Scientist: How does a small helical protein grip a surface where greasy side chains lie among charged ones, and strands give way to loops? The target is an RNA-binding protein from Robiginitomaculum sp., and the binder is a 93-residue minibinder.

Target sequence: MSEAEGSLRLDLWLYRTRFFKTRTLATAFAAKGKVRISRFGAVRRAKNGAAHVQADDVLTFAQKQRITMIKVLAMPERRGPATEAGQCYEPVEEKHV

Starting binder: QEEEEEFEFLMEMMIILIKNLKKYSKQQLINIIEFIARRLGRRAGGAAAAAAAAAAAKVITIIIKILDQEREYMTEEEKQRLLRRVRRVLRQQ

Predicted starting complex, target first:
């Protein structure tokens, strides 16, 4: 997994984990600068879909009138079924924000 | 400009949160509220930033009151702890 060996582009990650139906939708969403990446205790704005995510990152964004705050666990190699996608992230635990 | 964009992002999150409180567990609400408070507290100070933070603090307080009334999940101790965290973070701006 070349891009998935330690990190993956934000737009690919969002697409492969099924937050968006198409890569194009994920790229357009990320390009709005509406995703925050928390890493090593610091939060930054992902400028677009080219930003990279890695394990233990927390992603915060709003879509479809819902706020998503999830911890990245893995970088999927493909857009698989929902059960596979769901294994790549988890809700933020009560001790972490 | 980045400061204004961050504030708009956080206000959008707060509006979505208020409109959709029932979609979130108690822990999700706490995590989201603390995230918002930390981001507001990290903004550089200024009259406009201080006014925005004060407005955000009022909104967060209203959300906590609504949560407390509707869910009965949050103990008084948990509510006061969260309110203290939010107040501390907002005063550091």
């Amino acid at each position: 997994m070349s891009e998935a060996e330690g990190s993956l582009r934000l737009d690919l990650w969002l697409y492969r984990t099924r937050f968006f139906k198409t890569r194009t939708l994920a790229t357009a969403f990320a390009a709005k600068g509406k995703v925050r990446i928390s890493r090593f205790g610091a939060v930054r704005r992902a400028k677009n879909g080219a930003a990279h995510v890695q394990a233990d990152d927390v992603l915060t964004f709003a879509q479809k009138q819902r706020i998503t705050m999830i911890k990245v666990l893995a970088m999927p190699e493909r857009r698989g079924p929902a059960t596979e996608a769901g294994q790549c992230y988890e809700p933020v635990e009560e001790k972490h924000v | 400009q980045e400061e204004e964009e961050e504030f708009e992002f956080l206000m959008e999150m707060m509006i979505i949160l208020i409109k959709n409180l029932k979609k979130y567990s108690k822990q999700q609400l706490i995590n989201i509220i603390e995230f918002i408070a930390r981001r507001l507290g990290r903004r550089a100070g200024g009259a406009a930033a201080a006014a925005a933070a004060a407005a955000a603090a009022k909104v967060i307080t209203i959300i906590i009151k609504i949560l407390d009334q509707e869910r009965e999940y949050m103990t008084e101790e948990e509510k006061q702890r969260l309110l203290r965290r939010v107040r501390r973070v907002l005063r550091q701006q």

Colleague: It has to cover nonpolar atoms without stranding charges away from water. At the start, binder Met13, Ile16, Leu17, Tyr24 and Ile32 gather around target Ile67, while binder Phe35 rests on target Arg36, Val43, Thr60 and Met69. Glutamates in the binder's first helix pair with target Lys34, Arg36 and Arg45. All structures and binding changes here are computed, and none is confirmed by measurement.

Scientist: Take that as the reference, to be replaced whenever a design outranks it. What do E34D and F35M do in the second helix?

Colleague: The design ranks worse. Binder Met35 still meets target Thr60 and Met69, but loses the ring's contacts with Arg36 and Val43. Binder Asp34 gives up only a faint touch on target Val97, so losing the broad aromatic face seems the likelier cause.

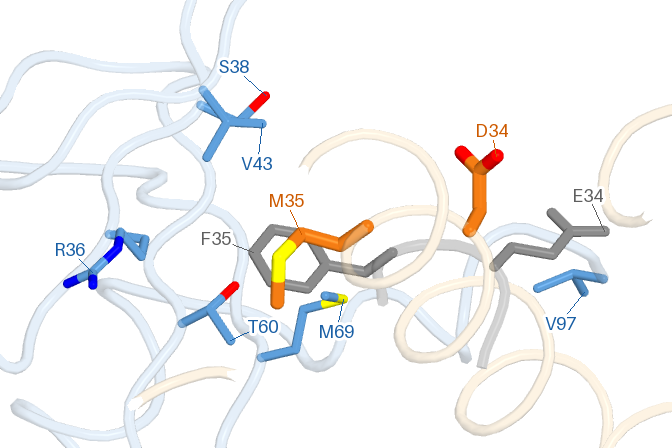
F35M and E34D near target Arg36, Val43, Thr60, Met69 and Val97, with old side chains gray, new ones orange and target residues blue. Only one of the repeated predictions is pictured each time, with dashes for its possible hydrogen bonds; the text follows the consensus of the predictions, so the two can differ.

Scientist: What about F9W in the first helix, with N31A in the second?

Colleague: Predicted affinity is higher, and this becomes the reference. Binder Phe9 touched only target Arg36; tryptophan also covers Lys34 and Thr60 and hydrogen-bonds to the Lys34 backbone. Binder Ala31 trades asparagine's hydrogen bond to the target Val92 backbone for a close fit against Val92, Glu93 and Glu94. Nearby, binder Gln27 gains a backbone hydrogen bond with target Glu94, and binder Arg85 a salt bridge to it. Either mutation could be responsible.

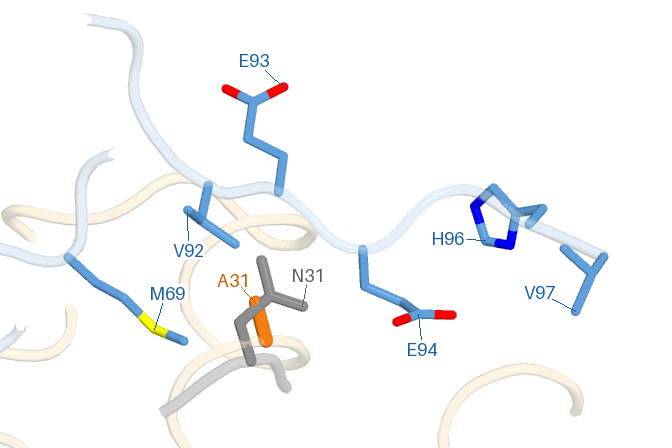
N31A beside target Val92, Glu93 and Glu94.

Scientist: And E12D with R39Y?

Colleague: That pair is disfavored by the calculation. Binder Asp12 keeps the salt bridge to target Lys34. Binder Tyr39 touches target Val43, as arginine did, and adds a hydrogen bond to Arg36. These contacts don't explain the decline.

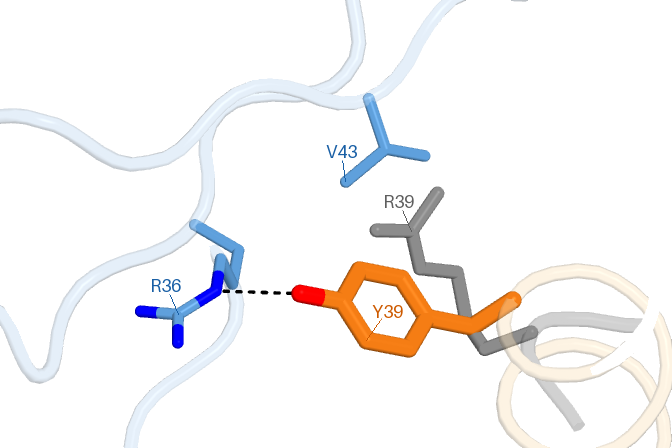
R39Y with target Arg36 and Val43.

Scientist: Suppose the mutations are E2D, E6D, R42Q and E78D.

Colleague: The ranking is essentially unchanged, so the reference stays. Binder Asp6 preserves the salt bridge to target Arg36, suggesting that charge matters more than length there. Binder Asp2 just brushes target Arg45, binder Gln42 loses a marginal contact with target Gly41, and binder position 78 has no lasting contact either way.

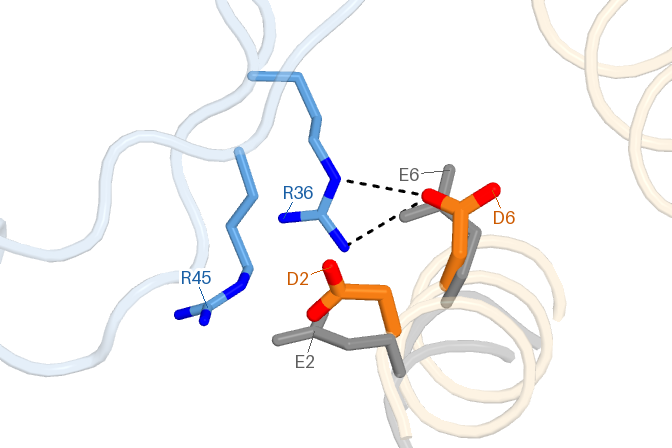
E6D and E2D near target Arg36 and Arg45.

Scientist: How does a design with I16Q, L17Y, Y24S and F35T fare?

Colleague: It is predicted to bind far worse, with no reliable placement on the target. In the reference, binder Ile16, Leu17 and Tyr24 enclose target Ile67, and binder Phe35 covers target Val43, Thr60 and Met69. More polar replacements probably spoil both nonpolar patches, though no single mutation can be blamed.

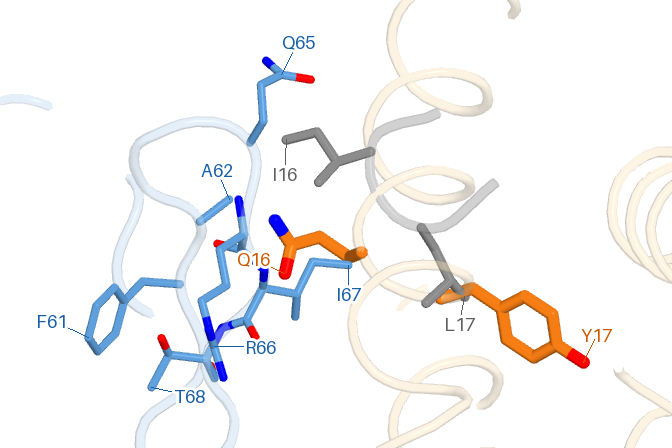
I16Q and L17Y laid onto the reference pose, near target Gln65, Arg66 and Ile67.

Scientist: What happens with L17T, Q28S, I32N and R81Q?

Colleague: Predicted affinity is much lower, and the docking is uncertain. Binder Leu17 and Ile32 both lay against target Ile67, with Ile32 also reaching Met69. Threonine and asparagine would bring polar groups into that greasy cluster. Binder Gln28's contact with target Glu93 and binder Arg81's hydrogen bond to target His96 are also at stake.

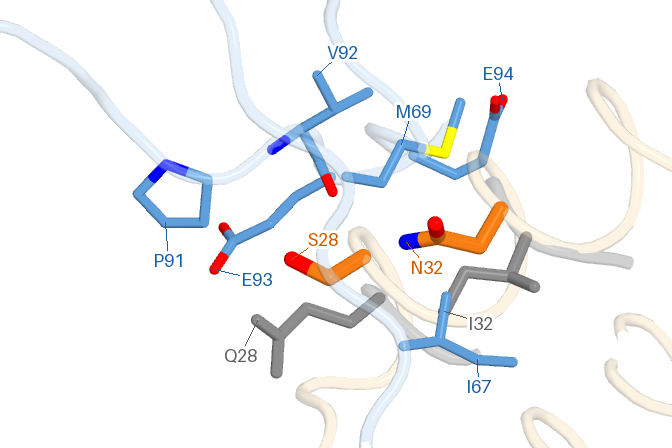
I32N and Q28S superimposed on the reference pose, near target Ile67, Met69 and Glu93.

Scientist: And Q27N with R42K, both in the second helix?

Colleague: The calculation finds little difference, and the reference is retained. Like glutamine, binder Asn27 lies against target Glu93 and Glu94 and keeps the hydrogen bond to Glu94, which joins backbone atoms and needs no particular side chain. Binder Lys42 grazes target Gly41, as arginine did.

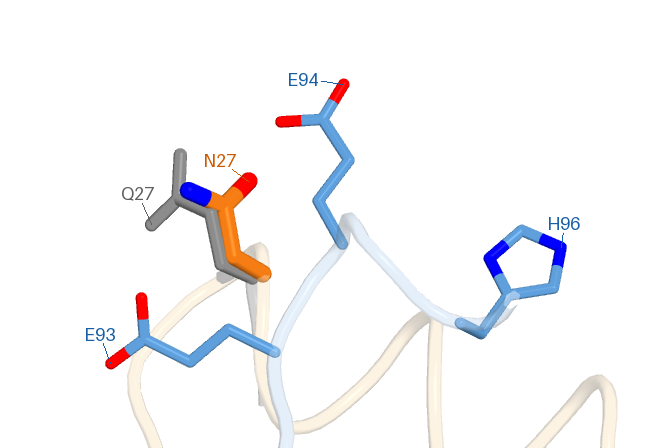
Q27N beside target Glu93, Glu94 and His96.

Scientist: What comes of E2I, M13Q, L17F and F35R?

Colleague: The design ranks far worse, and no trustworthy complex emerges. Binder Arg35 would put a positive charge where phenylalanine covered target Val43, Thr60 and Met69, close to the target's own Arg36. Binder Gln13 adds polarity and Phe17 adds bulk where their predecessors met target Ile67. Binder position 2 had no stable contact to lose.

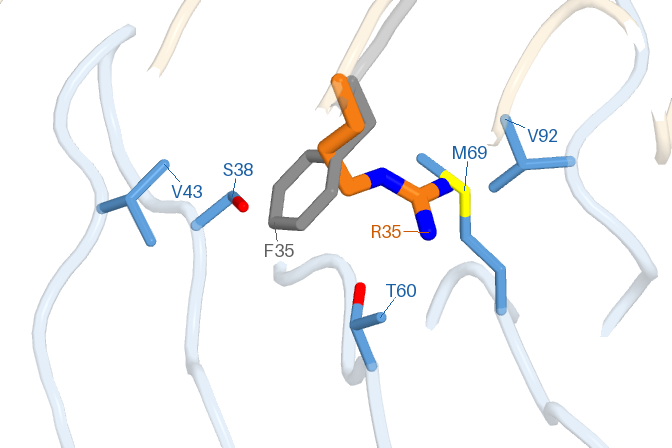
F35R laid onto the reference pose, among target Val43, Thr60 and Met69.

Scientist: Consider E5D, L17F, Q27E and Q28W.

Colleague: They are strongly disfavored by the calculation, which leaves the binder's position unresolved. Binder Glu5 had paired with target Arg36, binder Leu17 touched target Ile67, and both binder glutamines met target Glu93. The new rings may crowd the interface, and binder Glu27 may repel target Glu93 and Glu94, but these effects can't be separated.

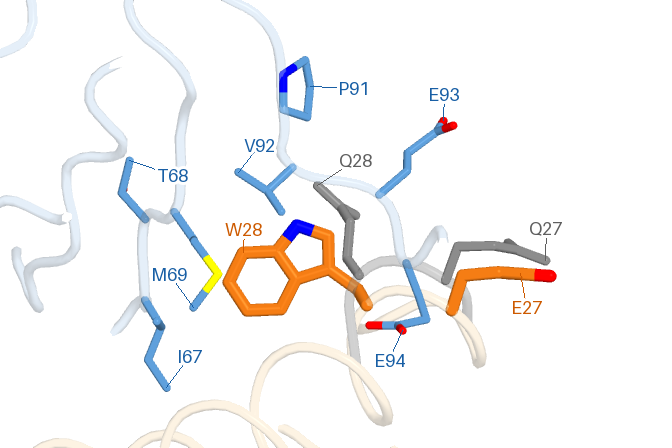
Q28W and Q27E near target Met69, Pro91, Glu93 and Glu94.

Scientist: What about E6L, with Y24K in the loop after the first helix?

Colleague: Predicted affinity is far lower, with no dependable binding arrangement. Leucine cannot form binder Glu6's salt bridge to target Arg36. Binder Tyr24 both covered target Ile67 and hydrogen-bonded to its backbone; lysine lacks that ring and brings a positive charge near target Arg66. Either loss could matter.

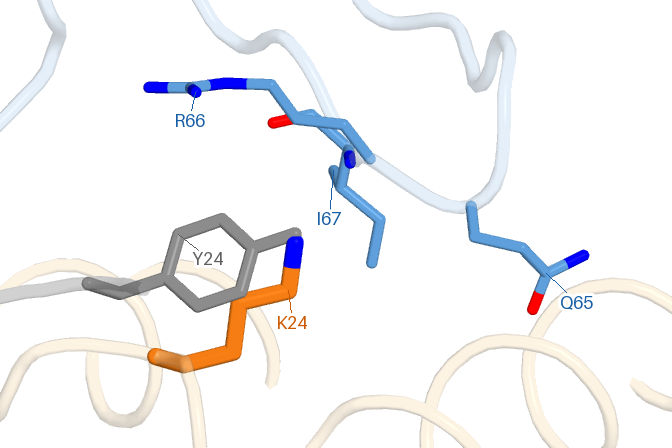
Y24K placed on the reference pose, beside target Gln65, Arg66 and Ile67.

Scientist: How do I16L, E34K, F35M and R39F compare?

Colleague: This design is predicted to bind worse. Several contacts look reasonable: binder Lys34 turns a like-charge encounter with target Glu94 into a salt bridge, binder Met35 and Phe39 keep their predecessors' contacts and add target Arg36, and binder Leu16 swaps target Arg66 for Ala62. However, target Glu94 loses its backbone bond to binder Gln27 and its salt bridge to binder Arg85, which may outweigh the gains.

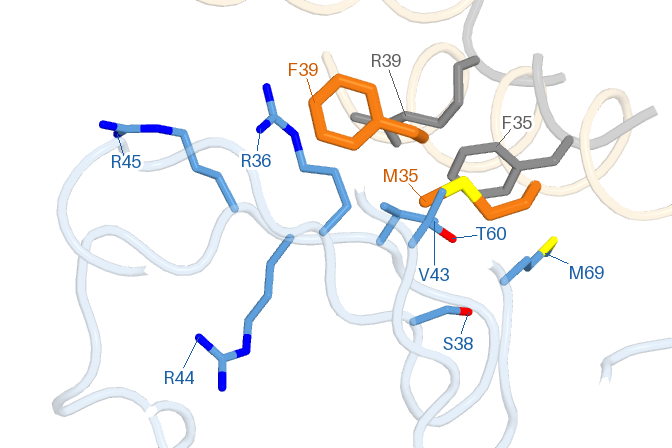
F35M and R39F near target Arg36, Val43, Thr60 and Met69.

Scientist: And M13L, I18A, Q27G and D68R?

Colleague: The design ranks better and becomes the reference. Binder Leu13 keeps methionine's contact with target Ile67. Binder Gly27 sheds the side-chain contacts with target Glu93 and Glu94 but retains the backbone bond, while binder Ala18 and Arg68 make no sustained contact. Binder Ile30 and Arg81 now reach target Val97, although binder Arg85's salt bridge is gone. Glycine may let the target's tail settle differently, but the credit belongs to the set.

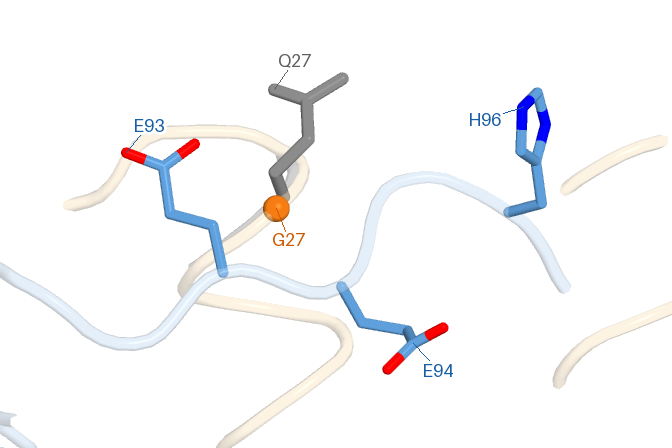
Q27G next to target Glu93, Glu94 and His96.

Scientist: What follows from E12D with A31S?

Colleague: Predicted affinity is lower. This time binder Asp12 loses the salt bridge to target Lys34. Binder Ser31 still touches target Val92 and gains a hydrogen bond to the Glu94 backbone, but loses alanine's contact with Glu93, and binder Arg81 leaves target Val97. A new hydrogen bond need not pay off, since both partners give up water to form it.

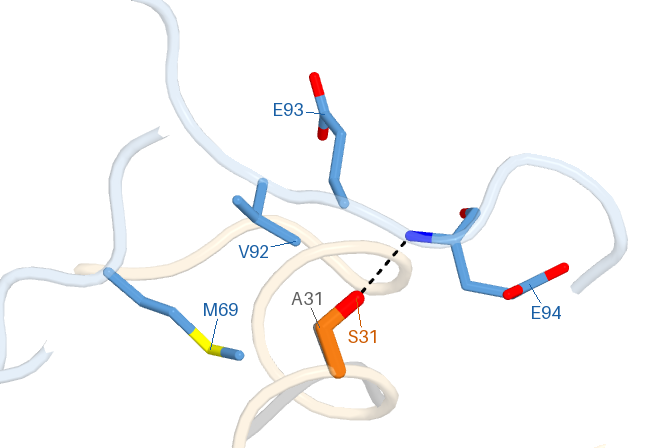
A31S beside target Val92, Glu93 and Glu94.

Scientist: How about L17T with Q28Y?

Colleague: It ranks worse. Binder Tyr28 keeps glutamine's contact with target Pro91, exchanges Glu93 for Met69, and hydrogen-bonds to the backbone of Ile67 and Met69. Yet binder Thr17 scarcely reaches target Ile67, binder Tyr24 no longer rests against it, and binder Ile30 loses target Val97. Uncovering Ile67 plausibly costs more than the new bonds return.

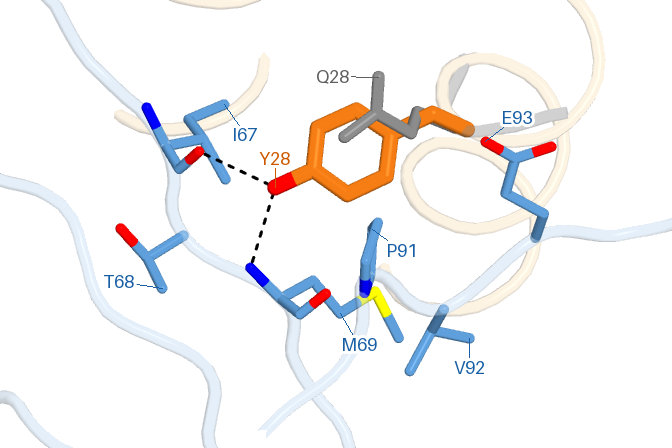
Q28Y near target Ile67, Met69, Pro91 and Glu93.

Scientist: What do L21N in the loop and E34F in the second helix give?

Colleague: The pair is favored by the calculation, making it the new reference. Neither binder Asn21 nor Phe34 holds a lasting contact with the target, nor did Leu21. Binder Glu34, though, sat close to target Glu94, so relief of repulsion is a reasonable inference. It remains tentative, because neither mutation appears alone, and the earlier design with lysine there lost ground alongside other changes.

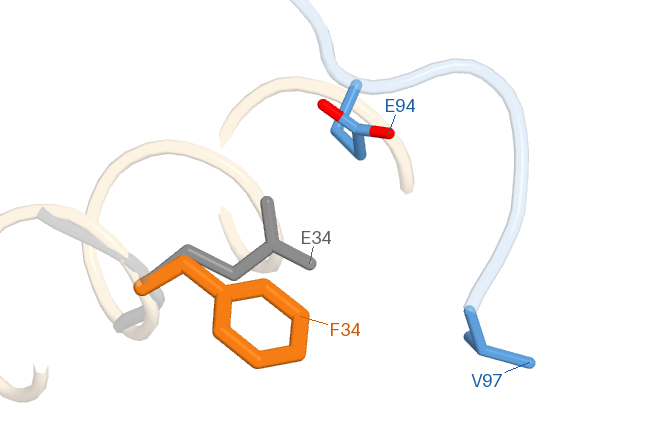
E34F near target Glu94 and Val97.

Scientist: And W9E, N20L, F35I and L82V together?

Colleague: That design is predicted to bind much worse, and its placement is unreliable. It removes binder Trp9's ring from target Lys34, Arg36 and Thr60, and binder Asn20's hydrogen bond to the target Gln65 backbone. Binder Ile35 probably cannot span Phe35's patch, and binder Val82 offers less reach toward target Val97 than leucine.

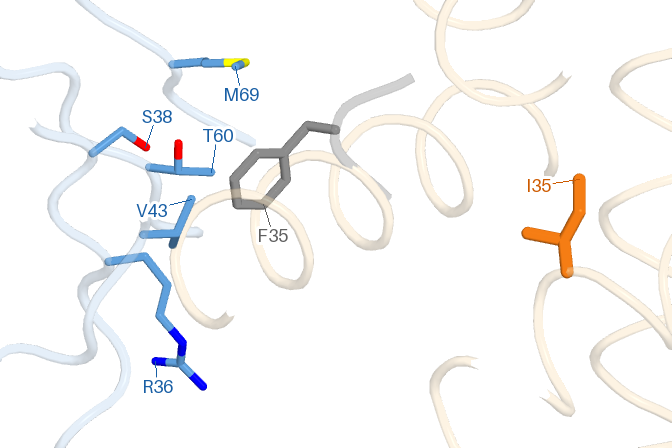
F35I overlaid on the reference pose, among target Arg36, Val43, Thr60 and Met69.

Scientist: What about I30T, with E78D in the fourth helix?

Colleague: Predicted affinity is lower. Binder Thr30 still touches target Glu94, with less nonpolar surface than isoleucine. Binder Glu78 now rests against target Val97 in the reference, and the shorter aspartate hardly reaches it. E78D was part of a neutral design when that contact was absent, so its cost may depend on context.

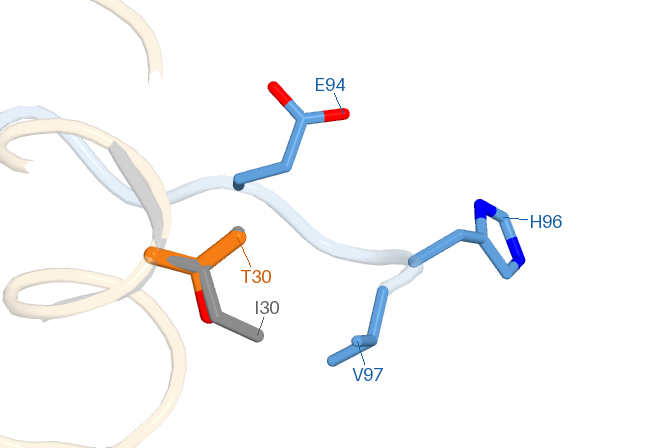
I30T beside target Glu94, His96 and Val97.

Scientist: Which design comes out best overall?

Colleague: The one carrying F9W, M13L, I18A, L21N, Q27G, N31A, E34F and D68R. It ranks far better than the start, and its interface is predicted with confidence.

Final binder: QEEEEEFEWLMELMIILAKNNKKYSKGQLIAIIFFIARRLGRRAGGAAAAAAAAAAAKVITIIIKILRQEREYMTEEEKQRLLRRVRRVLRQQ

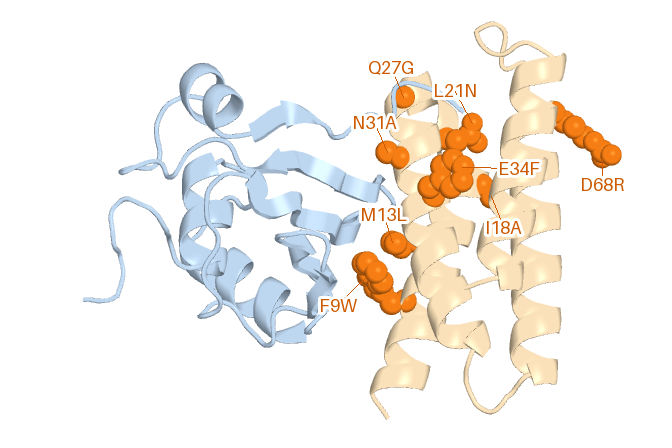
The final complex, with the target pale blue, the binder pale orange and side chains that differ from the start as orange spheres.

Scientist: So what does this target want from a binder?

Colleague: The predictions favor a nonpolar collar around target Ile67, built from binder Leu13, Ile16, Leu17, Tyr24 and Ile32, with Tyr24 and Asn20 hydrogen-bonding to the target backbone. They favor broad aromatic faces on the neighboring patch: binder Trp9 over target Lys34, Arg36 and Thr60, and binder Phe35 over target Arg36, Val43, Thr60 and Met69. At the edge, an acid at binder position 6 pairs with target Arg36, and binder Glu12 with target Lys34.

Along the target's tail, they favor small residues at binder positions 27 and 31, no acid at 34 facing target Glu94, isoleucine at 30, and fourth-helix side chains long enough to reach target Val97. Because mutations come in groups, each individual preference is an inference. The calculations argue against polar or charged replacements in the collar, giving up either aromatic face, and adding hydrogen bonds at the expense of a close nonpolar fit.